Editing a nanobody against a TfoX N-terminal domain-containing protein

The starting design is a 126-residue nanobody (VHH) that sits against the strands and adjoining loops of a TfoX N-terminal domain-containing protein from Actinomycetes, mainly through CDR2 and CDR3. All structures and outcomes here are model predictions, with no experimental check.

Target sequence (possibly one domain of the protein): MRRVSTSRSTVDHLLEQLEPLPVRVRAMFGEYGLYCDERFVGVVCDDVLHLKPTAATEGLAEGSPYPGAKPHRIVGADAVEDPALLQRLVAGTAEALPARRR

Starting nanobody: QVQLVESGGGPVEAGGSLRLSCAASGRTSDIAAMAWFRQAPGKEREFLSVLSYDLDSTSIADSVKGRFTMSRDPAKITVYLQMNGLKPEDTAVYYCAAQGMDYDSLGPGPGYYTDWGQGTQVTVSS

Backbone model:
């Protein structure tokens, strides 16, 4: 039985909580990549946001978003429902990452 | 501009194996994903596999799962398609495709891909 990994409503809620940060998503076969300032900051898998490990995400639990993935920092529901905290986590992650080369 | 060049096609007996390569050149830093498709005469292009560079992961079509495997070169923008257990119905022109960073989604349709190679012929004899 094939399952849908992340619902669009989860993504839409995250995007609403992250306004007005310059974020976007790319849909990838049932999962979503999250970008802030055009930096790839993490993935939404199984309806859970996983951010790349940076100084901005220290203190969050670690886990792999999908089999074979490198460890990420798990964003729990409490953080998702706190826009100020969520925005600091996402923007801080983007600031700690190199800009995507164009 | 990204240029894609496929190689490794040719005739092969049923049950045999081939490894296709696709080398990308030009503005390769703009590539978000690379994919393999094939097209048999009179048929639509069929999605086979895609590799996302940000996820560093692959997805493969159910029709070839277990027989075909996609991989990439760790040092350059080159992807491979390892094809095992080939059957006459695998006879087709095999295409490499790439999606740039401007697209909001990645999927199996040809319309998701902005750059295409010229293709390499695979002919499987019985």
């Amino acid at each position: 039985m094939r399952r849908v990994s992340t619902s669009r409503s989860t993504v839409d809620h995250l995007l609403e909580q992250l306004e007005p940060l310059p974020v976007r998503v790319r849909a990838m076969f049932g999962e979503y990549g999250l970008y802030c300032d055009e930096r790839f900051v993490g993935v939404v898998c199984d309806d859970v946001l996983h951010l790349k490990p940076t100084a901005a995400t220290e203190g969050l639990a670690e886990g792999s978003p999908y089999p074979g993935a490198k460890p990420h920092r798990i964003v729990g529901a409490d953080a998702v429902e706190d826009p100020a905290l969520l925005q600091r986590l996402v923007a801080g992650t983007a600031e700690a990452l190199p800009a995507r080369r164009r | 501009q990204v240029q894609l060049v496929e190689s490794g096609g040719g005739p092969v007996e049923a049950g045999g194996s081939l490894r296709l390569s696709c080398a990308a050149s030009g503005r390769t830093s703009d590539i978000a994903a690379m994919a393999w498709f094939r097209q048999a005469p009179g048929k639509e292009r069929e999605f086979l596999s895609v590799l996302s560079y940000d996820l560093d992961s692959t997805s493969i079509a159910d029709s070839v799962k277990g027989r075909f495997t996609m991989s990439r070169d760790p040092a350059k923008i080159t992807v491979y398609l390892q094809m095992n257990g080939l059957k006459p119905e695998d006879t087709a022109v095999y295409y490499c495709a790439a999606q740039g960073m401007d697209y909001d989604s990645l999927g199996p349709g040809p319309g998701y891909y902005t750059d295409w190679g010229q293709g390499t012929q695979v002919t499987v004899s019985s």

Numbering is sequential along each chain, not by an antibody scheme. The backbone of the nanobody's CDR3 hydrogen-bonds to target Arg26 and Ala27, while CDR2 meets target Met28, Phe29, Tyr35, Phe40, Val43, Tyr66 and Arg100. CDR1 reaches target Arg101. Each round edits the nanobody and is compared with the parent, the best design up to that point.

Round 1. The edits are L55I and D104V. Leu55 in CDR2 lies against target Met28, Val43 and Tyr66, and Asp104 in CDR3 forms a backbone-to-backbone hydrogen bond with target Ala27. Predicted affinity is lower, and the parent stays. The model finds no reliable placement for the variant. Both new side chains branch at the beta carbon, which might disturb the backbone bonds these positions make, including that of residue 55 to Tyr66.

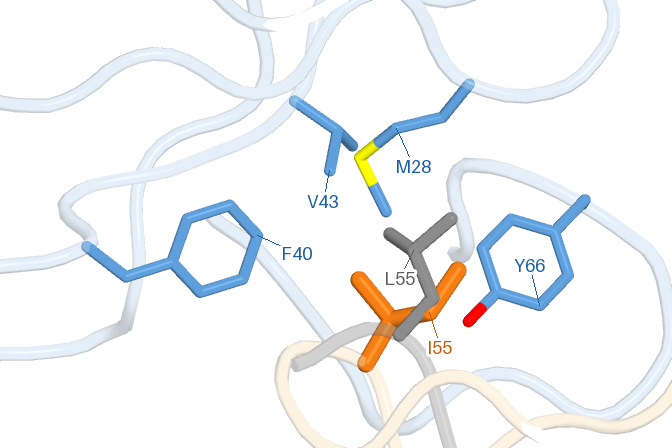
L55I beside target Met28, Phe40, Val43 and Tyr66, with the old side chain gray, the new one orange and target residues blue. In every panel, a dashed line is a polar contact in that particular model; the text goes by what most predictions agree on, which may be fewer bonds.

Round 2. D30G removes a CDR1 side chain that grazes target Arg101 and Arg102, and G100A adds a methyl group where CDR3 brushes target Arg26. The pair is predicted to be harmless but no improvement, and is not kept. Neither new residue holds a lasting contact, though nanobody Leu55 now reaches target Phe40. Both positions appear peripheral.

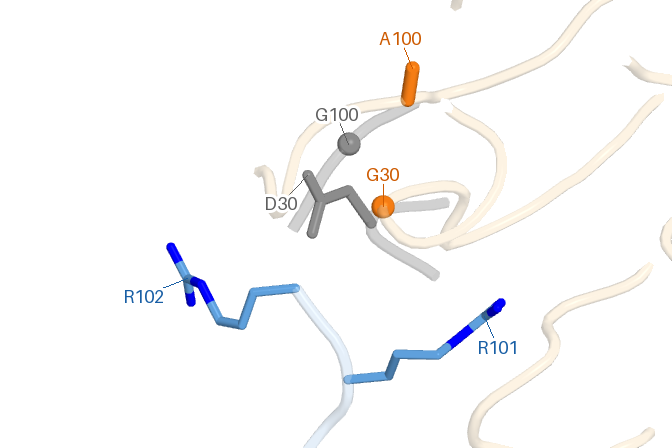
D30G and G100A with target Arg101 and Arg102.

Round 3. D54N is combined with P108F. Asp54 in CDR2 forms a salt bridge with target Arg100, hydrogen-bonds to Tyr35 and lies against Phe40, while Pro108 in CDR3 rests on target Phe29. The variant underperforms in silico and is dropped. Its binding mode is unresolved. Asparagine gives up the charge and phenylalanine replaces a loop-stiffening proline with a bulky ring, so either could be responsible.

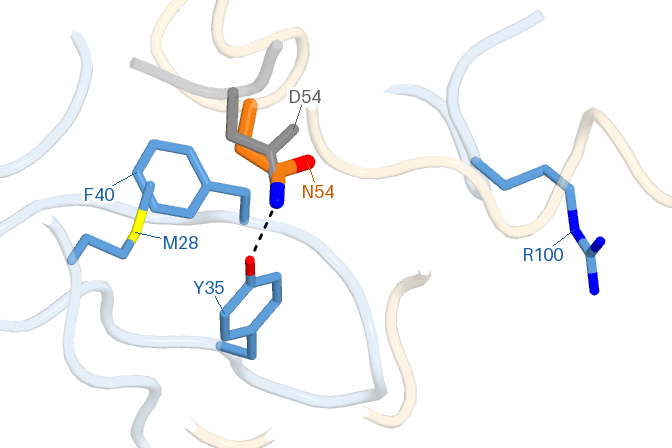
D54N near target Met28, Tyr35, Phe40 and Arg100.

Round 4. Two CDR3 edits are made, M101F and Y103S. Met101 touches target Tyr35 and Arg100, and Tyr103 bonds through its backbone to target Arg26. Predicted affinity is essentially unchanged, so the parent remains. Phe101 keeps the methionine's contacts and adds a backbone hydrogen bond to target Arg24. Ser103 retains the bond to Arg26, which suggests that the tyrosine ring is dispensable.

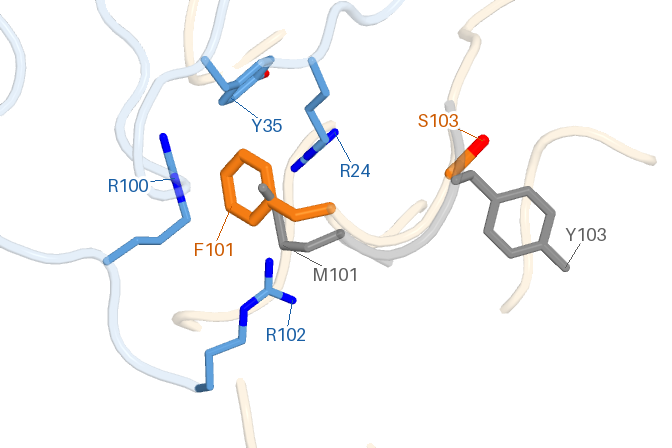
M101F and Y103S with target Arg24, Tyr35, Arg100 and Arg102.

Round 5. L55Y puts a phenol where leucine meets target Met28, Val43 and Tyr66, and M101R puts a positive charge where methionine meets target Tyr35 and Arg100. By the model, this design is less likely to bind, and it is set aside. No dependable complex emerges. Arginine may be repelled by target Arg100, or the tyrosine hydroxyl may fit poorly among largely nonpolar neighbors.

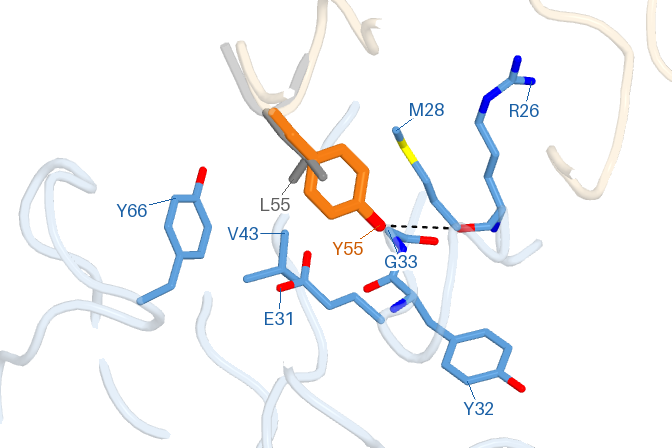
L55Y among target Arg26, Met28, Glu31, Tyr32, Val43 and Tyr66.

Round 6. S105L and L106V alter adjacent CDR3 residues. Ser105 touches target Ala27, and Leu106 pairs its backbone with Ala27 while its side chain covers target Met28 and Phe29. The combination is computed to be unfavorable and is discarded. The model cannot position it with certainty. Leucine may crowd position 105, and the shorter valine may fail to span the hydrophobic surface at 106.

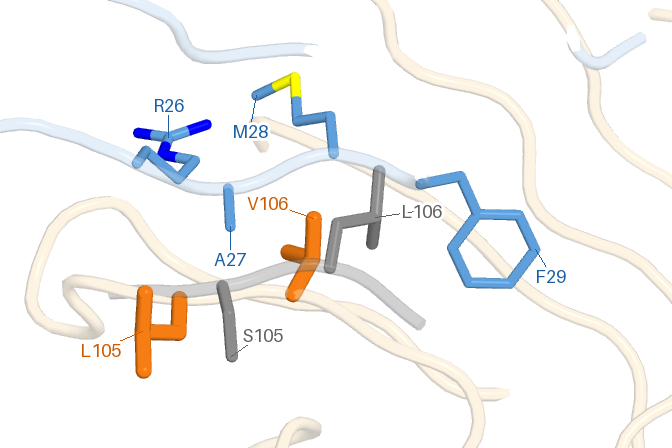
L106V and S105L along target Arg26, Ala27, Met28 and Phe29.

Round 7. The edits are D30W and D54Q. Asp30 only skims target Arg101 and Arg102, whereas Asp54 engages target Tyr35, Phe40 and Arg100. The variant performs about as well as the parent in silico and is not adopted. Gln54 keeps only the Phe40 contact, which Leu55 now shares. Trp30 hydrogen-bonds to the backbone of Arg101 and lies against Arg102, a gain that may offset the lost salt bridge.

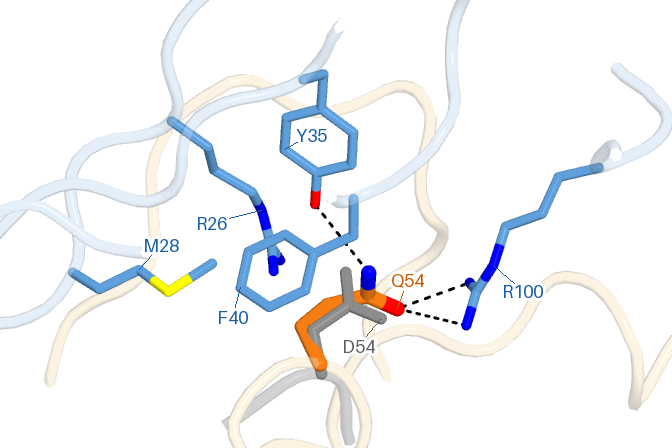
D54Q with target Arg26, Met28, Tyr35, Phe40 and Arg100.

Round 8. D30H changes the residue at the fringe of target Arg101 and Arg102, and S105L again enlarges the serine next to target Ala27. Together they are predicted to be harmful, leaving the parent in place. There is no trustworthy structure to inspect. Since position 30 has accepted both glycine and tryptophan, and S105L also appears in round 6, the leucine is the likelier cause.

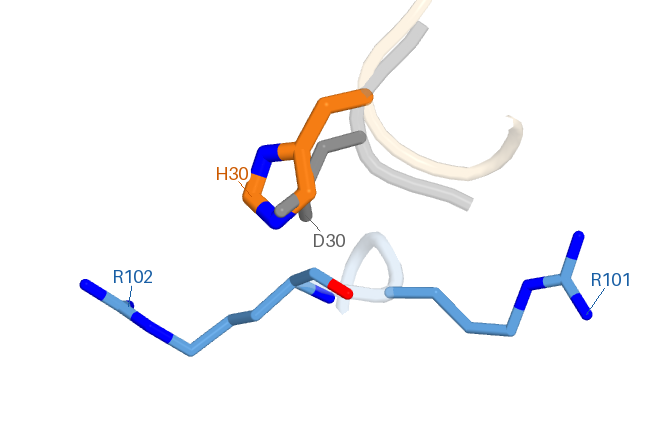
D30H beside target Arg101 and Arg102.

Round 9. S29D places an acid where CDR1 touches target Arg101, and D54Q removes the acid paired with target Arg100. Predicted affinity falls, and neither edit is kept. The nanobody has no well-defined placement. D54Q is tolerated alongside D30W in round 7, so either Asp29 is costly here or it fails to compensate as the tryptophan may have done.

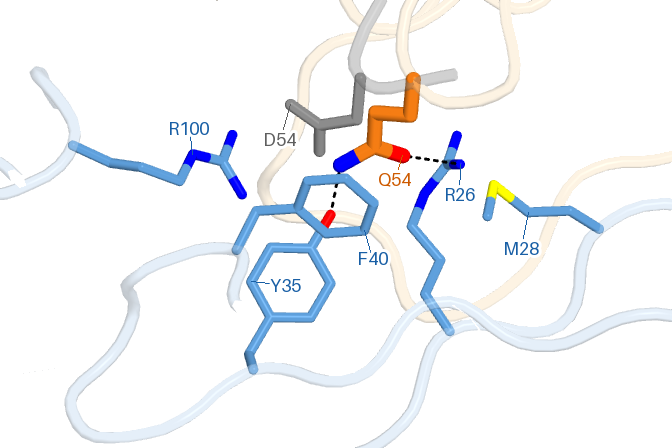
D54Q near target Arg26, Met28, Tyr35, Phe40 and Arg100.

Round 10. S29N alters the same contact with target Arg101, while D54G deletes the side chain that meets target Tyr35, Phe40 and Arg100. This variant is less likely to bind, by the model, and is not carried forward. Its docking is uncertain. Glycine can supply none of the aspartate's side-chain interactions, a plausible explanation, although Asn29 may contribute.

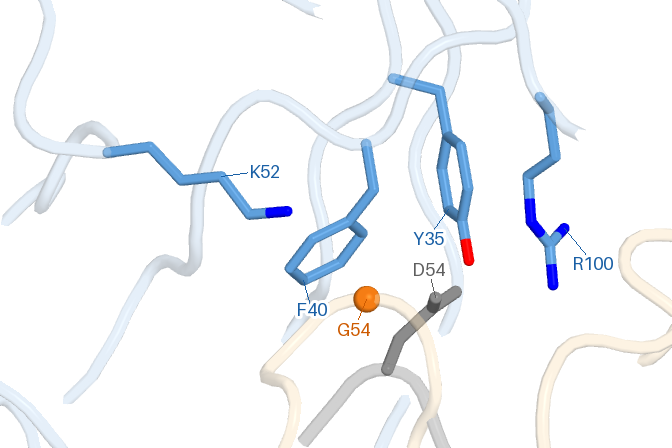
D54G with target Tyr35, Phe40, Lys52 and Arg100.

Round 11. S52D and L55F both fall in CDR2. Ser52 makes only glancing contact with target Met28, and Leu55 sits against target Met28, Val43 and Tyr66. Predicted affinity is much higher, and this design becomes the parent. Asp52 forms a salt bridge with target Arg26 and presses against Met28. Phe55 keeps the leucine's contacts, including the backbone bond to Tyr66, and extends to target Glu31, Tyr32 and Phe40. A new charge pair and a better-filled pocket probably both help, though their shares are unknown. Unlike the tyrosine of round 5, this ring has no hydroxyl to accommodate.

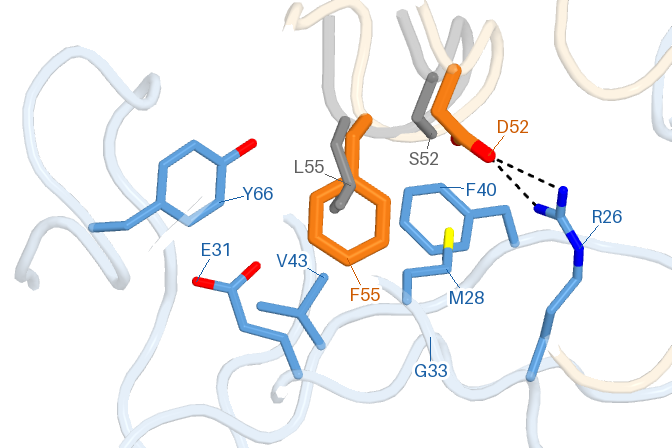
L55F and S52D with target Arg26, Met28, Glu31, Phe40, Val43 and Tyr66.

Round 12. A32Y enlarges a CDR1 alanine that just reaches target Arg26, Arg100 and Arg101, and D102F replaces a CDR3 aspartate with no lasting target contact. The variant outperforms the parent in silico and takes its place. Nanobody Tyr32 lies against target Arg26, Tyr35 and Arg100 and hydrogen-bonds to Arg100, while Phe102 covers target Arg24, Arg26 and Tyr35. Aromatic rings stack well on arginine and tyrosine, which likely explains the joint gain. Nanobody Asp52, Phe55 and Ser57 also pick up target Phe29 as framework Phe47 leaves it. Phe55 loses target Phe40, and Met101 loses Arg100.

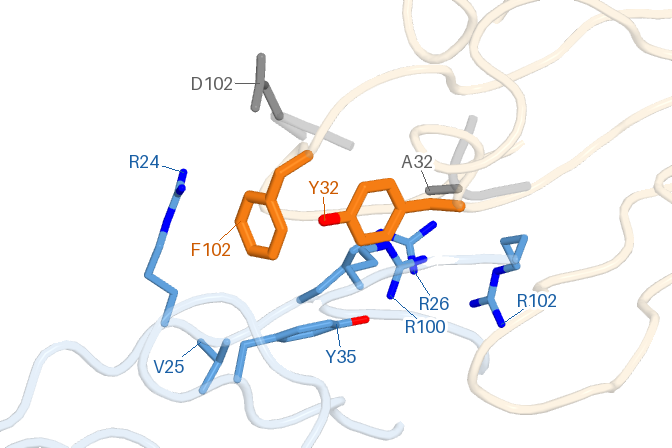
A32Y and D102F with target Arg24, Val25, Arg26, Tyr35, Arg100 and Arg102.

Round 13. D54L and S59M make CDR2 more hydrophobic. Asp54 still bonds to target Tyr35 and Arg100, and Ser59 touches target Phe29. The pair is computed to be strongly unfavorable and is dropped. The model no longer settles on a complex. Leucine cannot reproduce the aspartate's polar bonds, and methionine may be too large beside Phe29.

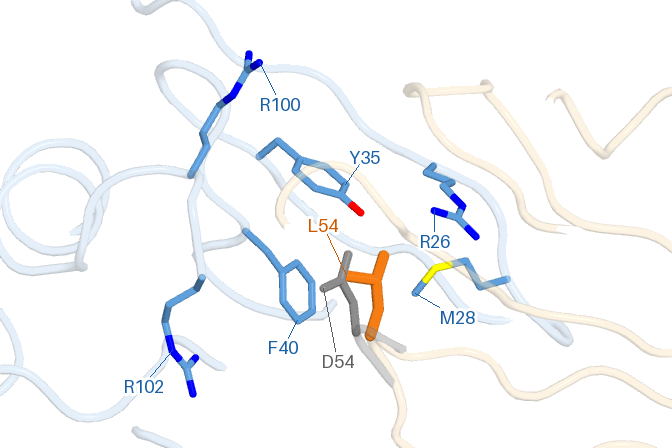
D54L near target Arg26, Met28, Tyr35, Phe40, Arg100 and Arg102.

Round 14. The edits, both in CDR3, are Q99Y and S105D. Gln99 hydrogen-bonds to target Arg26, and Ser105 now only brushes Arg26 and Ala27. Predicted affinity drops sharply, so the parent stands. Tyr99 loses the hydrogen bond and scarcely reaches Arg26, while Asp105 rests on Ala27. Nanobody Asp54 gains a salt bridge to Arg26, but Phe55 loses target Glu31 and Ser57 loses target Phe29. The missing glutamine bond may matter, although every replacement of Ser105 has also accompanied a decline.

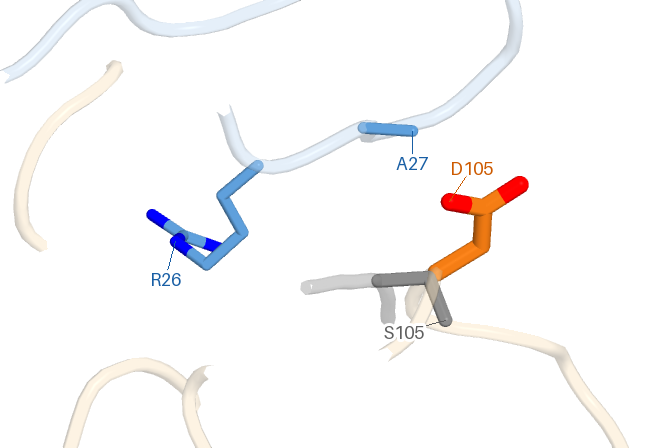
S105D beside target Arg26 and Ala27.

Round 15. S29N changes the serine touching target Arg101, and D54F puts a ring in place of the acid that meets target Tyr35, Phe40 and Arg100. The variant underperforms by a wide margin in silico and is discarded. No reliable binding mode is found. Loss of the aspartate's polar bonds is again plausible, but S29N is shared with round 10 and cannot be cleared.

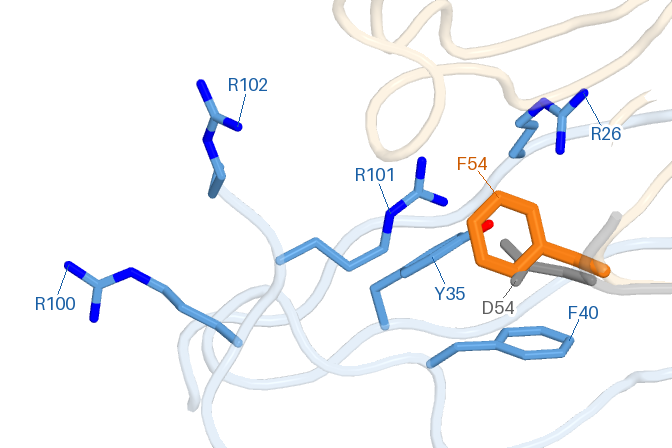
D54F with target Arg26, Tyr35, Phe40, Arg100, Arg101 and Arg102.

Round 16. T28N and S29D edit CDR1, where Thr28 grazes target Arg102 and Ser29 touches target Arg101. They are predicted to be neutral and are not retained. Asn28 makes no steady contact, while Asp29 lies against both arginines and hydrogen-bonds to the backbone of Arg102. These added contacts bring no evident benefit. The tolerance of Asp29 here points toward D54Q as the problem in round 9, although the parents differ.

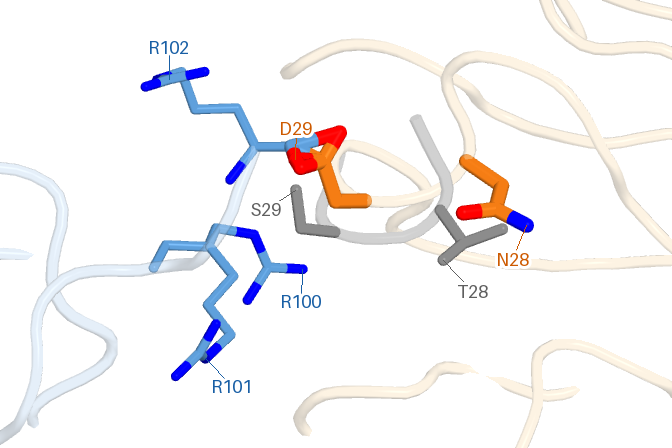
S29D and T28N beside target Arg100, Arg101 and Arg102.

Round 17. D52S restores the original serine, and Y53W enlarges its CDR2 neighbor. Asp52 pairs with target Arg26 and touches Met28 and Phe29, while Tyr53 rests on target Arg102. By the model, the result is far less likely to bind, and the parent is kept. Ser52 retains only Phe29, and Trp53 shifts to target Arg101. Nanobody Phe55 and Ser57 lose Phe29, and Phe102 loses target Arg24, despite a few new contacts elsewhere. This fits an important role for the Asp52 salt bridge, but the tryptophan may share the blame.

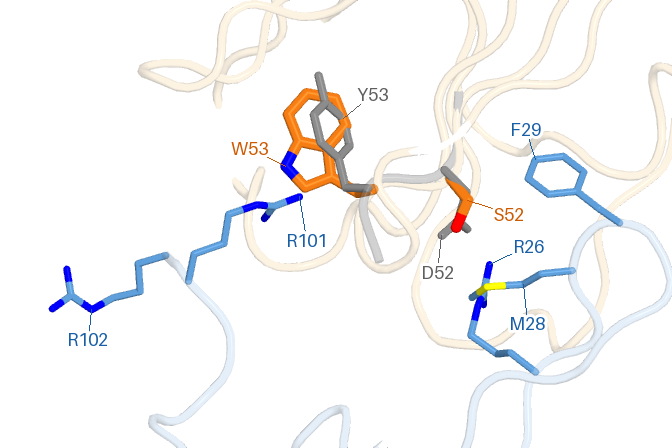
D52S and Y53W with target Arg26, Met28, Phe29, Arg101 and Arg102.

Round 18. F102L and L106W change two hydrophobic CDR3 residues. Phe102 covers target Arg24, Arg26 and Tyr35, and Leu106 touches target Met28 and pairs its backbone with Ala27. The edits are predicted to be very harmful and are not adopted. Leu102 keeps Arg24 and Tyr35 but loses Arg26, as does nanobody Tyr32. Trp106 gives up the backbone bond and only skims the target. New bonds from nanobody Leu102 and Asp104 to Arg24, and from Tyr103 to Arg26, do not compensate. Tryptophan probably fits poorly along the strand, while Arg26 loses its aromatic cover.

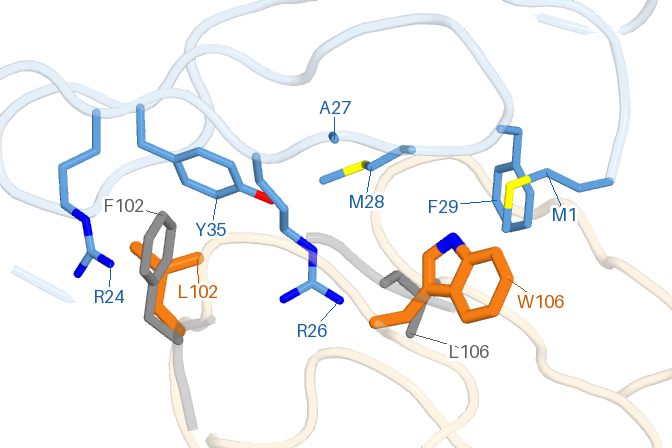
F102L and L106W with target Arg24, Arg26, Ala27, Met28, Phe29 and Tyr35.

Round 19. S29F and Y32G move bulk within CDR1. Ser29 touches target Arg101, and nanobody Tyr32 engages target Arg26, Tyr35 and Arg100. Predicted affinity is far lower, and the parent is unchanged. The new phenylalanine makes a backbone hydrogen bond to target Arg102, while Gly32 hardly reaches the target. Nanobody Asp52, Phe55 and Ser57 all lose target Phe29, though Leu106 regains it and Met101 regains Arg100. The tyrosine may both cover the arginines and help position CDR2, but its removal is not tested alone.

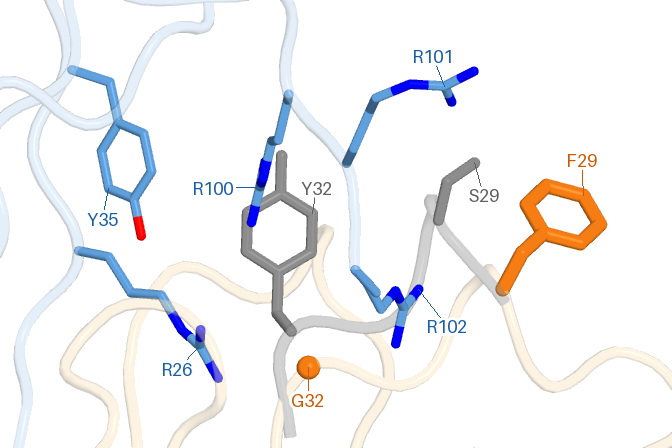
Y32G and S29F with target Arg26, Tyr35, Arg100, Arg101 and Arg102.

The best design is that of round 12, carrying A32Y, S52D, L55F and D102F. Its predicted affinity is much higher than that of the start, and the model is confident of its interface.

Final nanobody: QVQLVESGGGPVEAGGSLRLSCAASGRTSDIYAMAWFRQAPGKEREFLSVLDYDFDSTSIADSVKGRFTMSRDPAKITVYLQMNGLKPEDTAVYYCAAQGMFYDSLGPGPGYYTDWGQGTQVTVSS

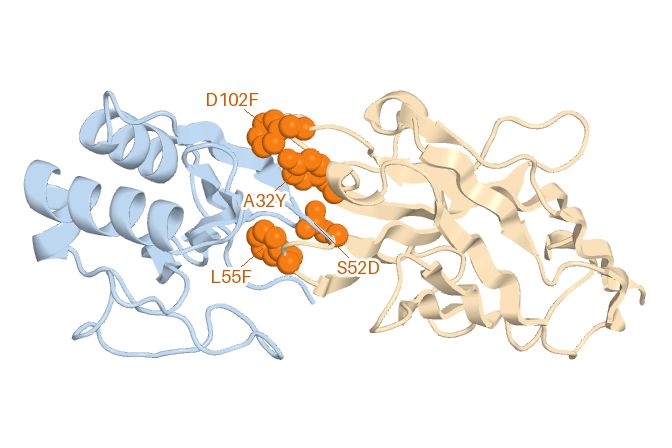
The final complex, with the target pale blue, the nanobody pale orange and the side chains that differ from the start as orange spheres.

Because the edits come in pairs, the needs of single positions are inferred. The predictions favor a binder that meets this target's arginines with both acids and aromatic rings. On the nanobody, Asp52 pairs with target Arg26, Asp54 bonds to target Arg100 and Tyr35, and Gln99 adds a hydrogen bond to Arg26. The rings of nanobody Tyr32 and Phe102 together cover target Arg24, Arg26, Tyr35 and Arg100. Position 55 favors a nonpolar ring against target Met28, Phe29, Val43 and Tyr66. The backbone at nanobody positions 104 and 106 should stay paired with target Ala27, with a small serine at 105 and leucine at 106.

The predictions argue against removing either CDR2 acid without compensation, shrinking the rings at 32 and 102, or altering the fit of the CDR3 segment along Ala27. Isoleucine or tyrosine at 55 and arginine at 101 also appear only in designs computed to be less favorable. Nanobody positions 28, 30, 100 and 103 accept some changes, but with no predicted gain.